The surface that this binder covers on AseR, a bacterial HTH-type transcriptional repressor, is mostly helical: a patch of leucines and phenylalanines with serines and charged side chains around it. All structures and effects on binding described here were computed rather than measured.

Target sequence: MKELSSIFKALSDETRLRIVKLLENGELCVCHIVAAVDMSQSRISFHLKILKDAGLVKDRREGRWMRYRLNESDLFKRLLFLSIAERVKNEEMAGDRERLEAFIASRPQEFAGLAAACCSRVRRKTVPGFMFQVSTVRLK

Starting 66-residue minibinder: SRERRRLMKRLEEQGLYEPIAKAAAEVARETKDPKAAEFLAAFLEFMRETRAEYLRMKAAGLNPEQ

Co-folded model of the target and the binder:
Amino acid sequence: MKELSSIFKALSDETRLRIVKLLENGELCVCHIVAAVDMSQSRISFHLKILKDAGLVKDRREGRWMRYRLNESDLFKRLLFLSIAERVKNEEMAGDRERLEAFIASRPQEFAGLAAACCSRVRRKTVPGFMFQVSTVRLK
Amino acid sequence: SRERRRLMKRLEEQGLYEPIAKAAAEVARETKDPKAAEFLAAFLEFMRETRAEYLRMKAAGLNPEQ
Repeated sequence: MKELSSIFKALSDETRLRIVKLLENGELCVCHIVAAVDMSQSRISFHLKILKDAGLVKDRREGRWMRYRLNESDLFKRLLFLSIAERVKNEEMAGDRERLEAFIASRPQEFAGLAAACCSRVRRKTVPGFMFQVSTVRLK
Repeated sequence: SRERRRLMKRLEEQGLYEPIAKAAAEVARETKDPKAAEFLAAFLEFMRETRAEYLRMKAAGLNPEQ
């Protein structure tokens, strides 16, 4: 009961719902989330900590950067995330989707030193060849 | 969707629908944050609709995972 209350409170914020929706297709580096939501990294990190403390996301270190994914460890969380994915309209996410796609498109592999400082292996684990993440499946 | 119905089937089989729906309703009644209340109402509606669809398909002998 108290755990469920914490989870529902953590999801009772427009920015955190947008973050969850962005993660629906797989893991993202913090830089992707920052670019998509168009907020400072400190604000995004604050929201990610709230989601992590509620058990809704997992993080892992990859080099110097943190990557985040939904915590789908039980049936309740899986259903909860699906409800968010269906409830948050794709048109409400259009700006986020456009910014994420532009960010990914602007990161040619030749910038691995500087541009990859945020994400060294963009989307290989999440989608085949990156396009599935936001462009092929669409965040409709 | 198929995943939605599959999850609801498993949720029903484990007896978890009512505890989850009850907990969400309780938080919705107690919260003073309008955004929290809106989210929880939408979640409860999603749960109710998904369960109704699952039960309807089950009663008709259809595969709810389709």

At the start, binder helix 1 lay along target Leu75, Leu79 and Leu82, helix 2 covered target Leu4, Phe8 and Phe76, and helix 3 brought the binder's Phe39, Phe43 and Phe46 onto the patch. Each trial was built on the current lead and compared with it.

Trial 1, Q14E/D33N/F43L, gave a large predicted loss. Binder Phe43 had rested against target Phe8, Phe76, Leu80 and Ser83, whereas leucine reached only Phe8 and Leu80. Binder Glu14 loosened from target Leu75, and Asn33 gave up a faint contact with target Ser12. An underfilled hydrophobic site seems the likeliest cause, although no swap was tested alone.

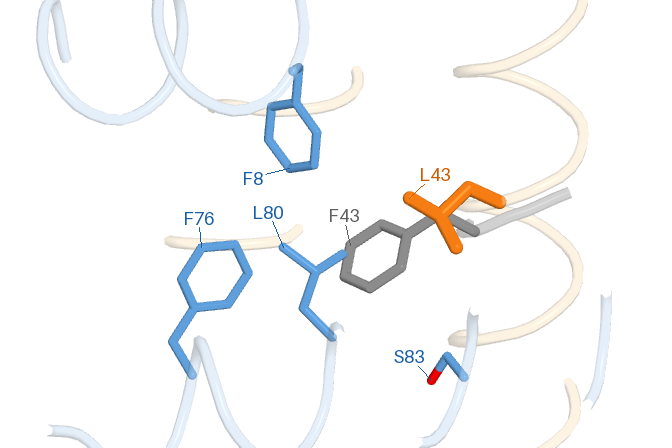
F43L beside target Phe8, Phe76, Leu80 and Ser83, with the old side chain gray, the new one orange and target residues blue. These views use one predicted model apiece and draw its polar contacts as dashes; the text goes by what most predictions agree on, which may be fewer bonds.

In trial 2, E26K/D33S improved predicted binding and became the current lead. Binder Lys26 dropped a marginal contact with target Met1, while Ser33 grazed target Ser12 as aspartate had. These contacts hardly explain the gain, but the binder also shifted, bringing its Ile20, Ala23 and Val27 against target Leu4, Phe8 and Lys9, respectively. Better seating of helix 2 may have outweighed losing binder Glu38's salt bridge to target Arg87.

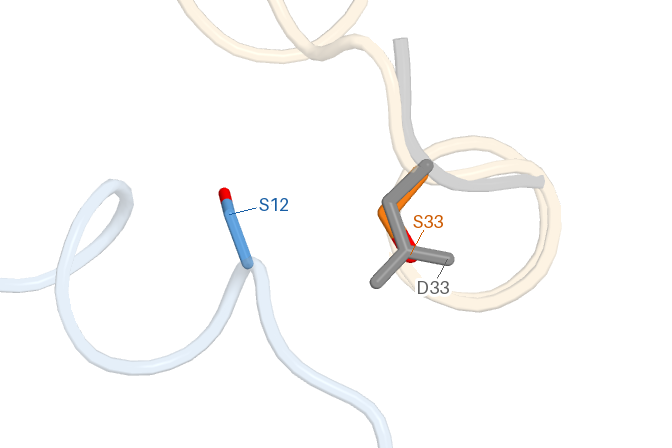
D33S near target Ser12, with the old binder laid onto the new pose.

Trial 3, I20V/L40V/F46I, underperformed badly in silico. Binder Val20 kept target Phe76 but lost Leu4 and Phe8, and Ile46 kept target Ser83 but lost Leu79, Leu82 and Arg87. Binder Val40 still met target Phe8. The pose moved, and these smaller, beta-branched side chains probably lacked the reach to cover the patch.

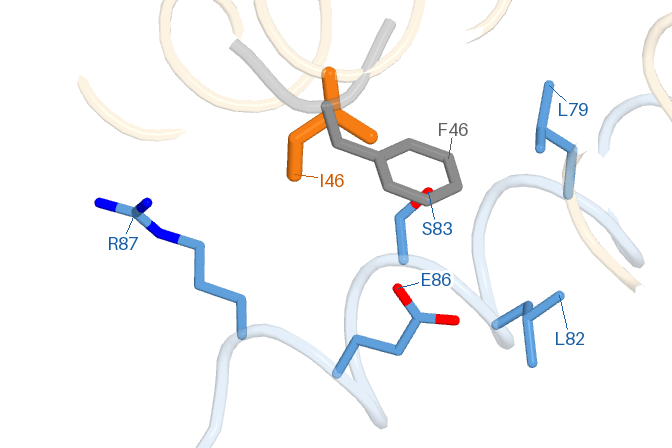
F46I with target Leu79, Leu82, Ser83, Glu86 and Arg87.

Trial 4, M8L/Q14R/T31A, was expected to enhance affinity, and its swaps joined E26K/D33S in the current lead. Binder Leu8 and Arg14 turned glancing contacts with target Leu79 and Leu75, respectively, into firm ones, the arginine presumably using its long aliphatic stem. Binder Ala31, like threonine, only brushed target Ser12. Binder Arg4 also gained contact with target Leu79 and a hydrogen bond to Ser83. Helix 3 lost some contacts, so a closer fit of helix 1 is the plausible explanation, with no single swap earning the credit.

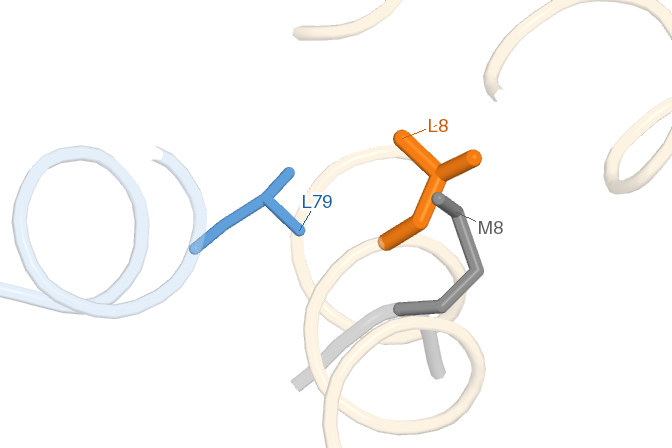
M8L next to target Leu79.

With S1F/E38L in trial 5, predicted binding was sharply reduced. Binder Ser1 had hydrogen-bonded to target Glu86, and binder Glu38 was again paired with target Arg87 in the current lead. Both interactions disappeared, which suggests that hydrophobic side chains had little to offer this charged rim.

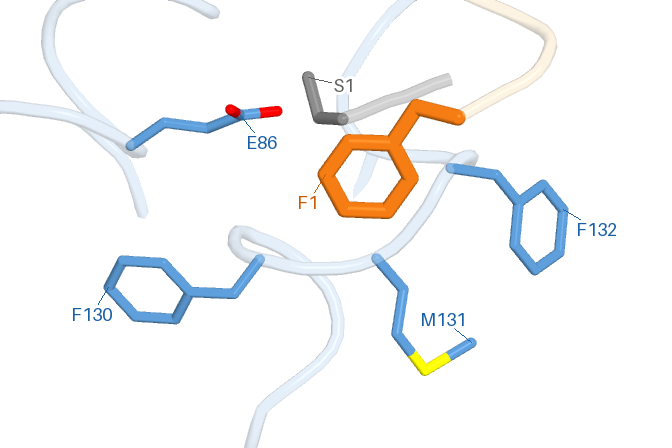
S1F with target Glu86, Phe130, Met131 and Phe132, the old binder superimposed on the new pose.

Trial 6, S1N/P19E/A41K, was predicted to destabilize the complex greatly. Where binder Pro19 had simply touched target Met1, glutamate added a hydrogen bond to its backbone and contact with target Leu4. However, binder Asn1 lost target Glu86, and Arg4 came away from target Leu79 and Leu82 and lost its bond to Ser83. Binder position 41 stayed out of contact. The damage along helix 1 may have exceeded any local benefit.

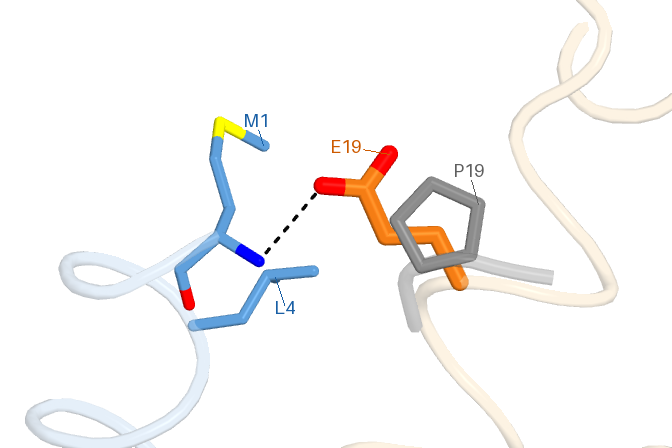
P19E beside target Met1 and Leu4.

Trial 7 combined S1N/P19E/K22Q and produced a large predicted loss. Binder position 22 made no lasting contact in either form, and Glu19 lay against target Leu4 instead of Met1. The binder's hydrogen bonds to target Glu86 and Ser83 vanished again, casting suspicion on the shared S1N/P19E pair without separating its members.

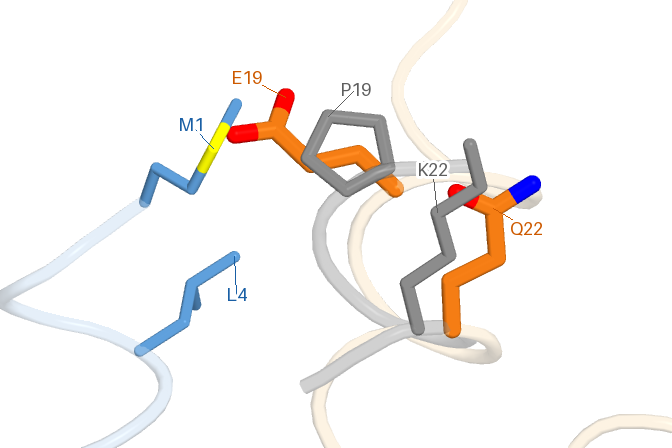
P19E and K22Q with target Met1 and Leu4.

In trial 8, E38D/L40M was expected to reduce affinity substantially. Binder Asp38 kept the charge but lost the salt bridge to target Arg87, probably because it is a methylene shorter. Binder Met40 met target Phe8 as leucine had, while binder Leu8 slipped off target Leu79. Either the shorter acid or the more flexible methionine could be responsible.

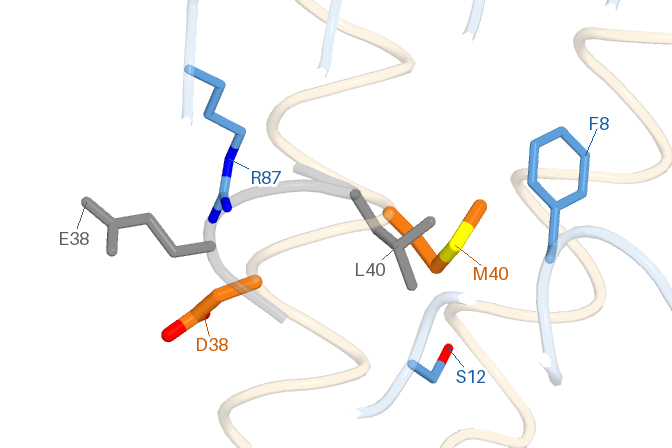
L40M and E38D with target Phe8, Ser12 and Arg87.

Trial 9, I20S/L40E, underperformed severely in silico. The binder could not be placed reliably, so its new contacts are unknown. Its Ile20 had covered target Leu4, Phe8 and Phe76, and its Leu40 had adjoined Phe8. A small hydroxyl side chain and a carboxylate would presumably be costly to bury there.

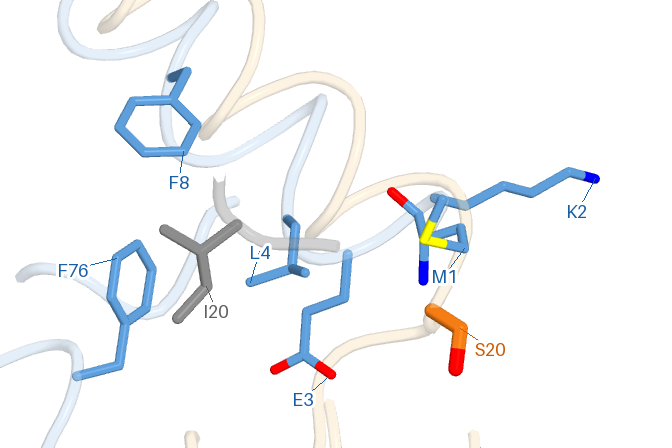
I20S near target Leu4, Phe8 and Phe76, with the variant laid onto the earlier design's pose.

For R4M/P19E/K22Q, trial 10, predicted binding was much reduced. Binder Met4 retained arginine's contacts with target Leu79, Leu82, Ser83 and Glu86, but could supply neither the hydrogen bond to Ser83 nor the salt bridge to Glu86. Binder Glu19 bonded to the backbone of target Met1, and Gln22 stayed clear. Arginine's polar head may therefore matter, though P19E/K22Q also accompanied the loss in trial 7.

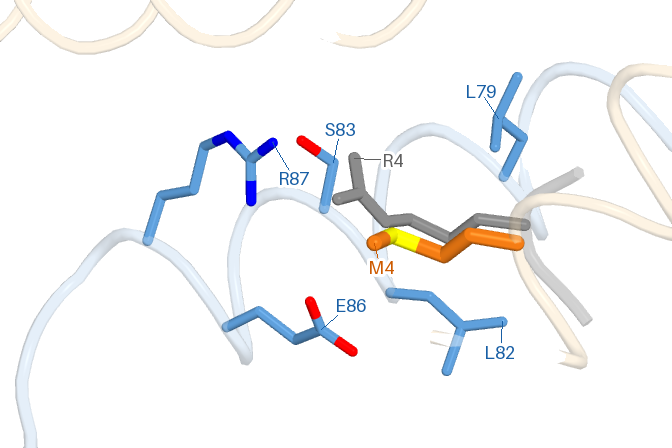
R4M among target Leu79, Leu82, Ser83, Glu86 and Arg87.

Trial 11, S1N/L16E/P19E, brought a steep predicted loss. Binder position 16 had no stable target contact before or after, Glu19 added target Leu4, and Asn1 again failed to engage target Glu86. Every variant containing P19E fared poorly, but each also lost the hydrogen bond from binder position 4 to target Ser83, so the glutamate's own effect remained unresolved.

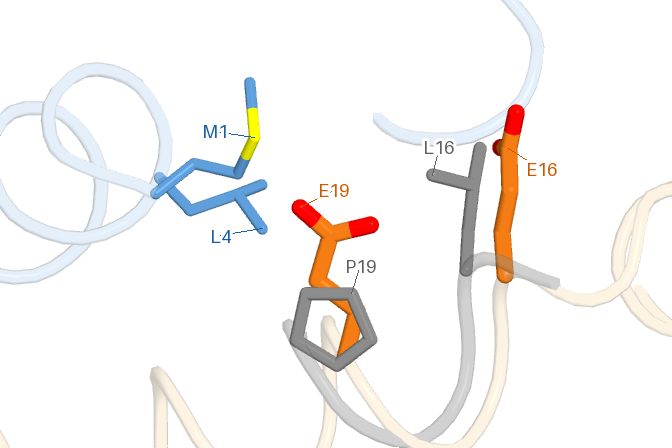
P19E and L16E with target Met1 and Leu4.

In trial 12, L7V/A36G/F39V was predicted to destabilize the complex markedly. Binder Phe39 had spanned target Leu17, Leu80, Ser83, Ile84 and Arg87, and valine retained only Leu17. Binder Val7 lost target Arg78, while Gly36 merely skimmed target Ser12 and its neighbours. Lost hydrophobic coverage is the natural reading, and glycine may also have weakened helix 3.

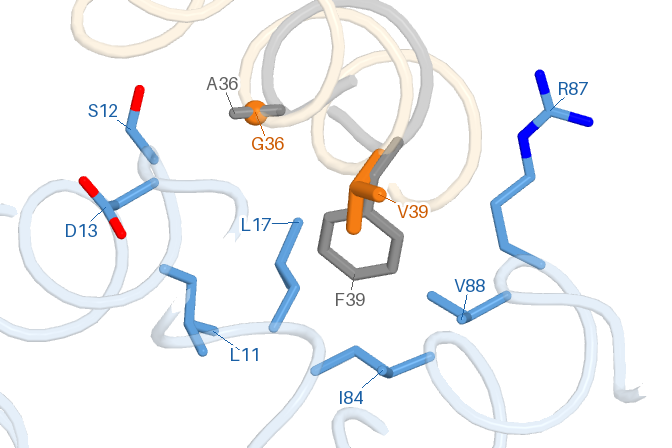
F39V and A36G with target residues including Leu11, Ser12, Leu17, Ile84 and Arg87.

Trial 13, E38W/F46R, underperformed the current lead by a wide margin in silico. Binder Trp38 found nothing to replace the salt bridge to target Arg87. Binder Arg46 gave up phenylalanine's contact with target Leu79 and put a positive charge near that same Arg87, probably turning local attraction into repulsion.

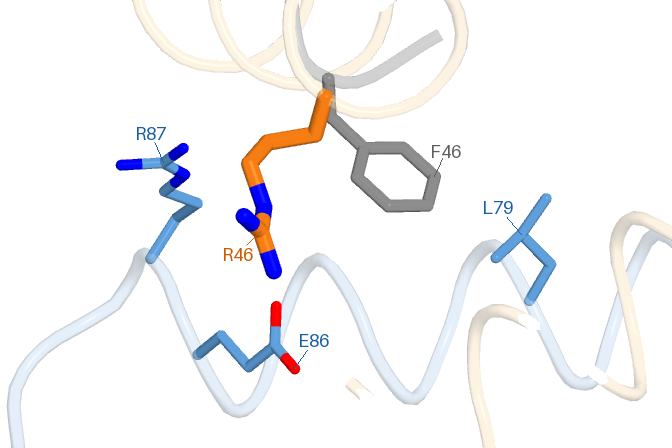
F46R with target Leu79, Glu86 and Arg87.

L8A/E38K, in trial 14, was expected to reduce affinity greatly. Binder Ala8 no longer reached target Leu79, and Lys38, with its charge reversed, could not pair with target Arg87. Leucine, aspartate, tryptophan and lysine had now all lost that bridge, consistent with a need for glutamate's charge and length, although each came with another swap.

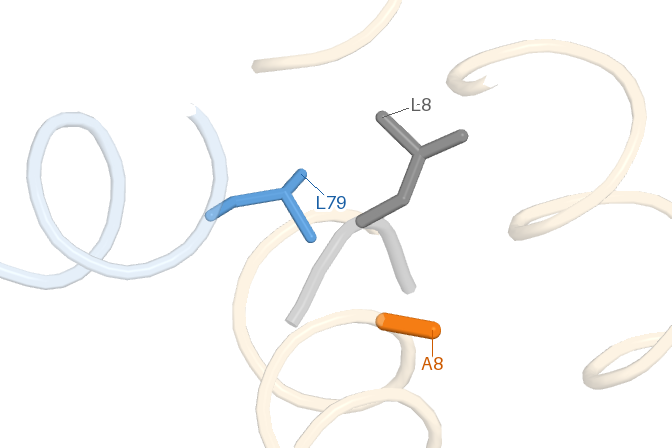
L8A beside target Leu79.

Trial 15, R4G/A23E/F43K, gave a heavy predicted loss. No trustworthy arrangement emerged, leaving only the old contacts to reason from. Glycine removed the binder side chain that had stretched from target Leu79 to Glu86. The other swaps put charges where binder Ala23 and Phe43 had met target Phe8 and nearby leucines, a likely chemical mismatch.

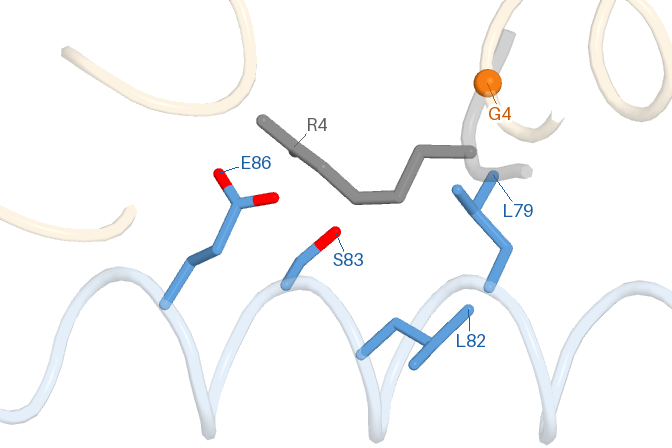
R4G with target Leu79, Leu82, Ser83 and Glu86, the variant superimposed on the earlier design's pose.

In trial 16, E3P/K35R/A42V strongly reduced predicted binding. Binder Pro3 lost the salt bridge to target Arg78 and most of the contact with Leu82. Binder Arg35 bridged to target Glu14, whereas lysine had bridged to Glu92, and Val42 stayed against target Arg87. Proline may have disturbed the start of helix 1, since the adjacent Arg4 lost its hold on target Leu79 and Ser83.

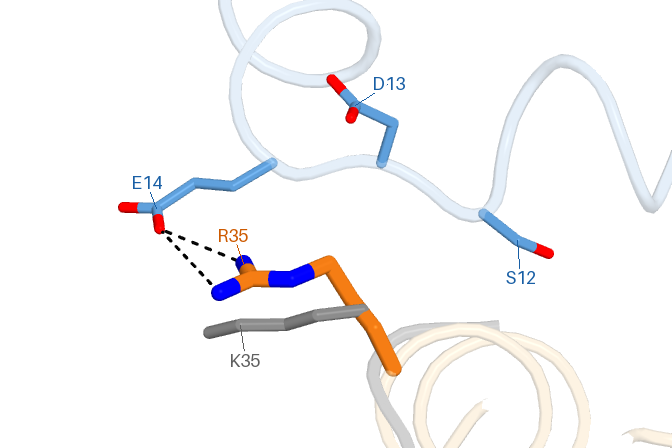
K35R near target Ser12, Asp13 and Glu14, with the old binder laid onto the new pose.

The best design overall came from trial 4 and carried M8L/Q14R/E26K/T31A/D33S. It far outperformed the starting design in silico, and its interface was predicted with confidence.

Final sequence: SRERRRLLKRLEERGLYEPIAKAAAKVAREAKSPKAAEFLAAFLEFMRETRAEYLRMKAAGLNPEQ

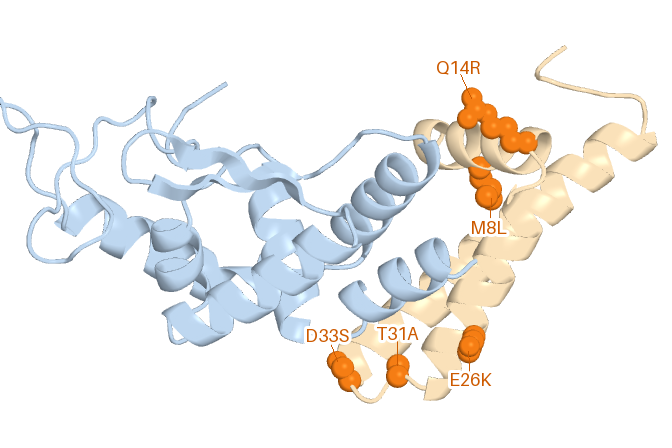
The whole final complex, with the target pale blue, the binder pale orange and side chains that differ from the start as orange spheres.

The predictions favor a binder that covers the target's hydrophobic patch fully, though combined swaps make each positional preference an inference. That means aromatic rings at binder positions 39, 43 and 46, and nonpolar Ile20, Ala23 and Leu40 around target Phe8. On helix 1, it means side chains long enough to reach target Leu75 and Leu79, as binder Leu7, Leu8 and Arg14 did.

At the rim, they favor matched polar partners: binder Ser1 for target Glu86, binder Glu3 for target Arg78, binder Arg4 for target Ser83 and Glu86, and binder Glu38 for target Arg87. The things to avoid are shrinking the central hydrophobic side chains, burying charge near target Phe8, placing positive charge beside target Arg87, and gaining a peripheral contact at the expense of helix 1's fit.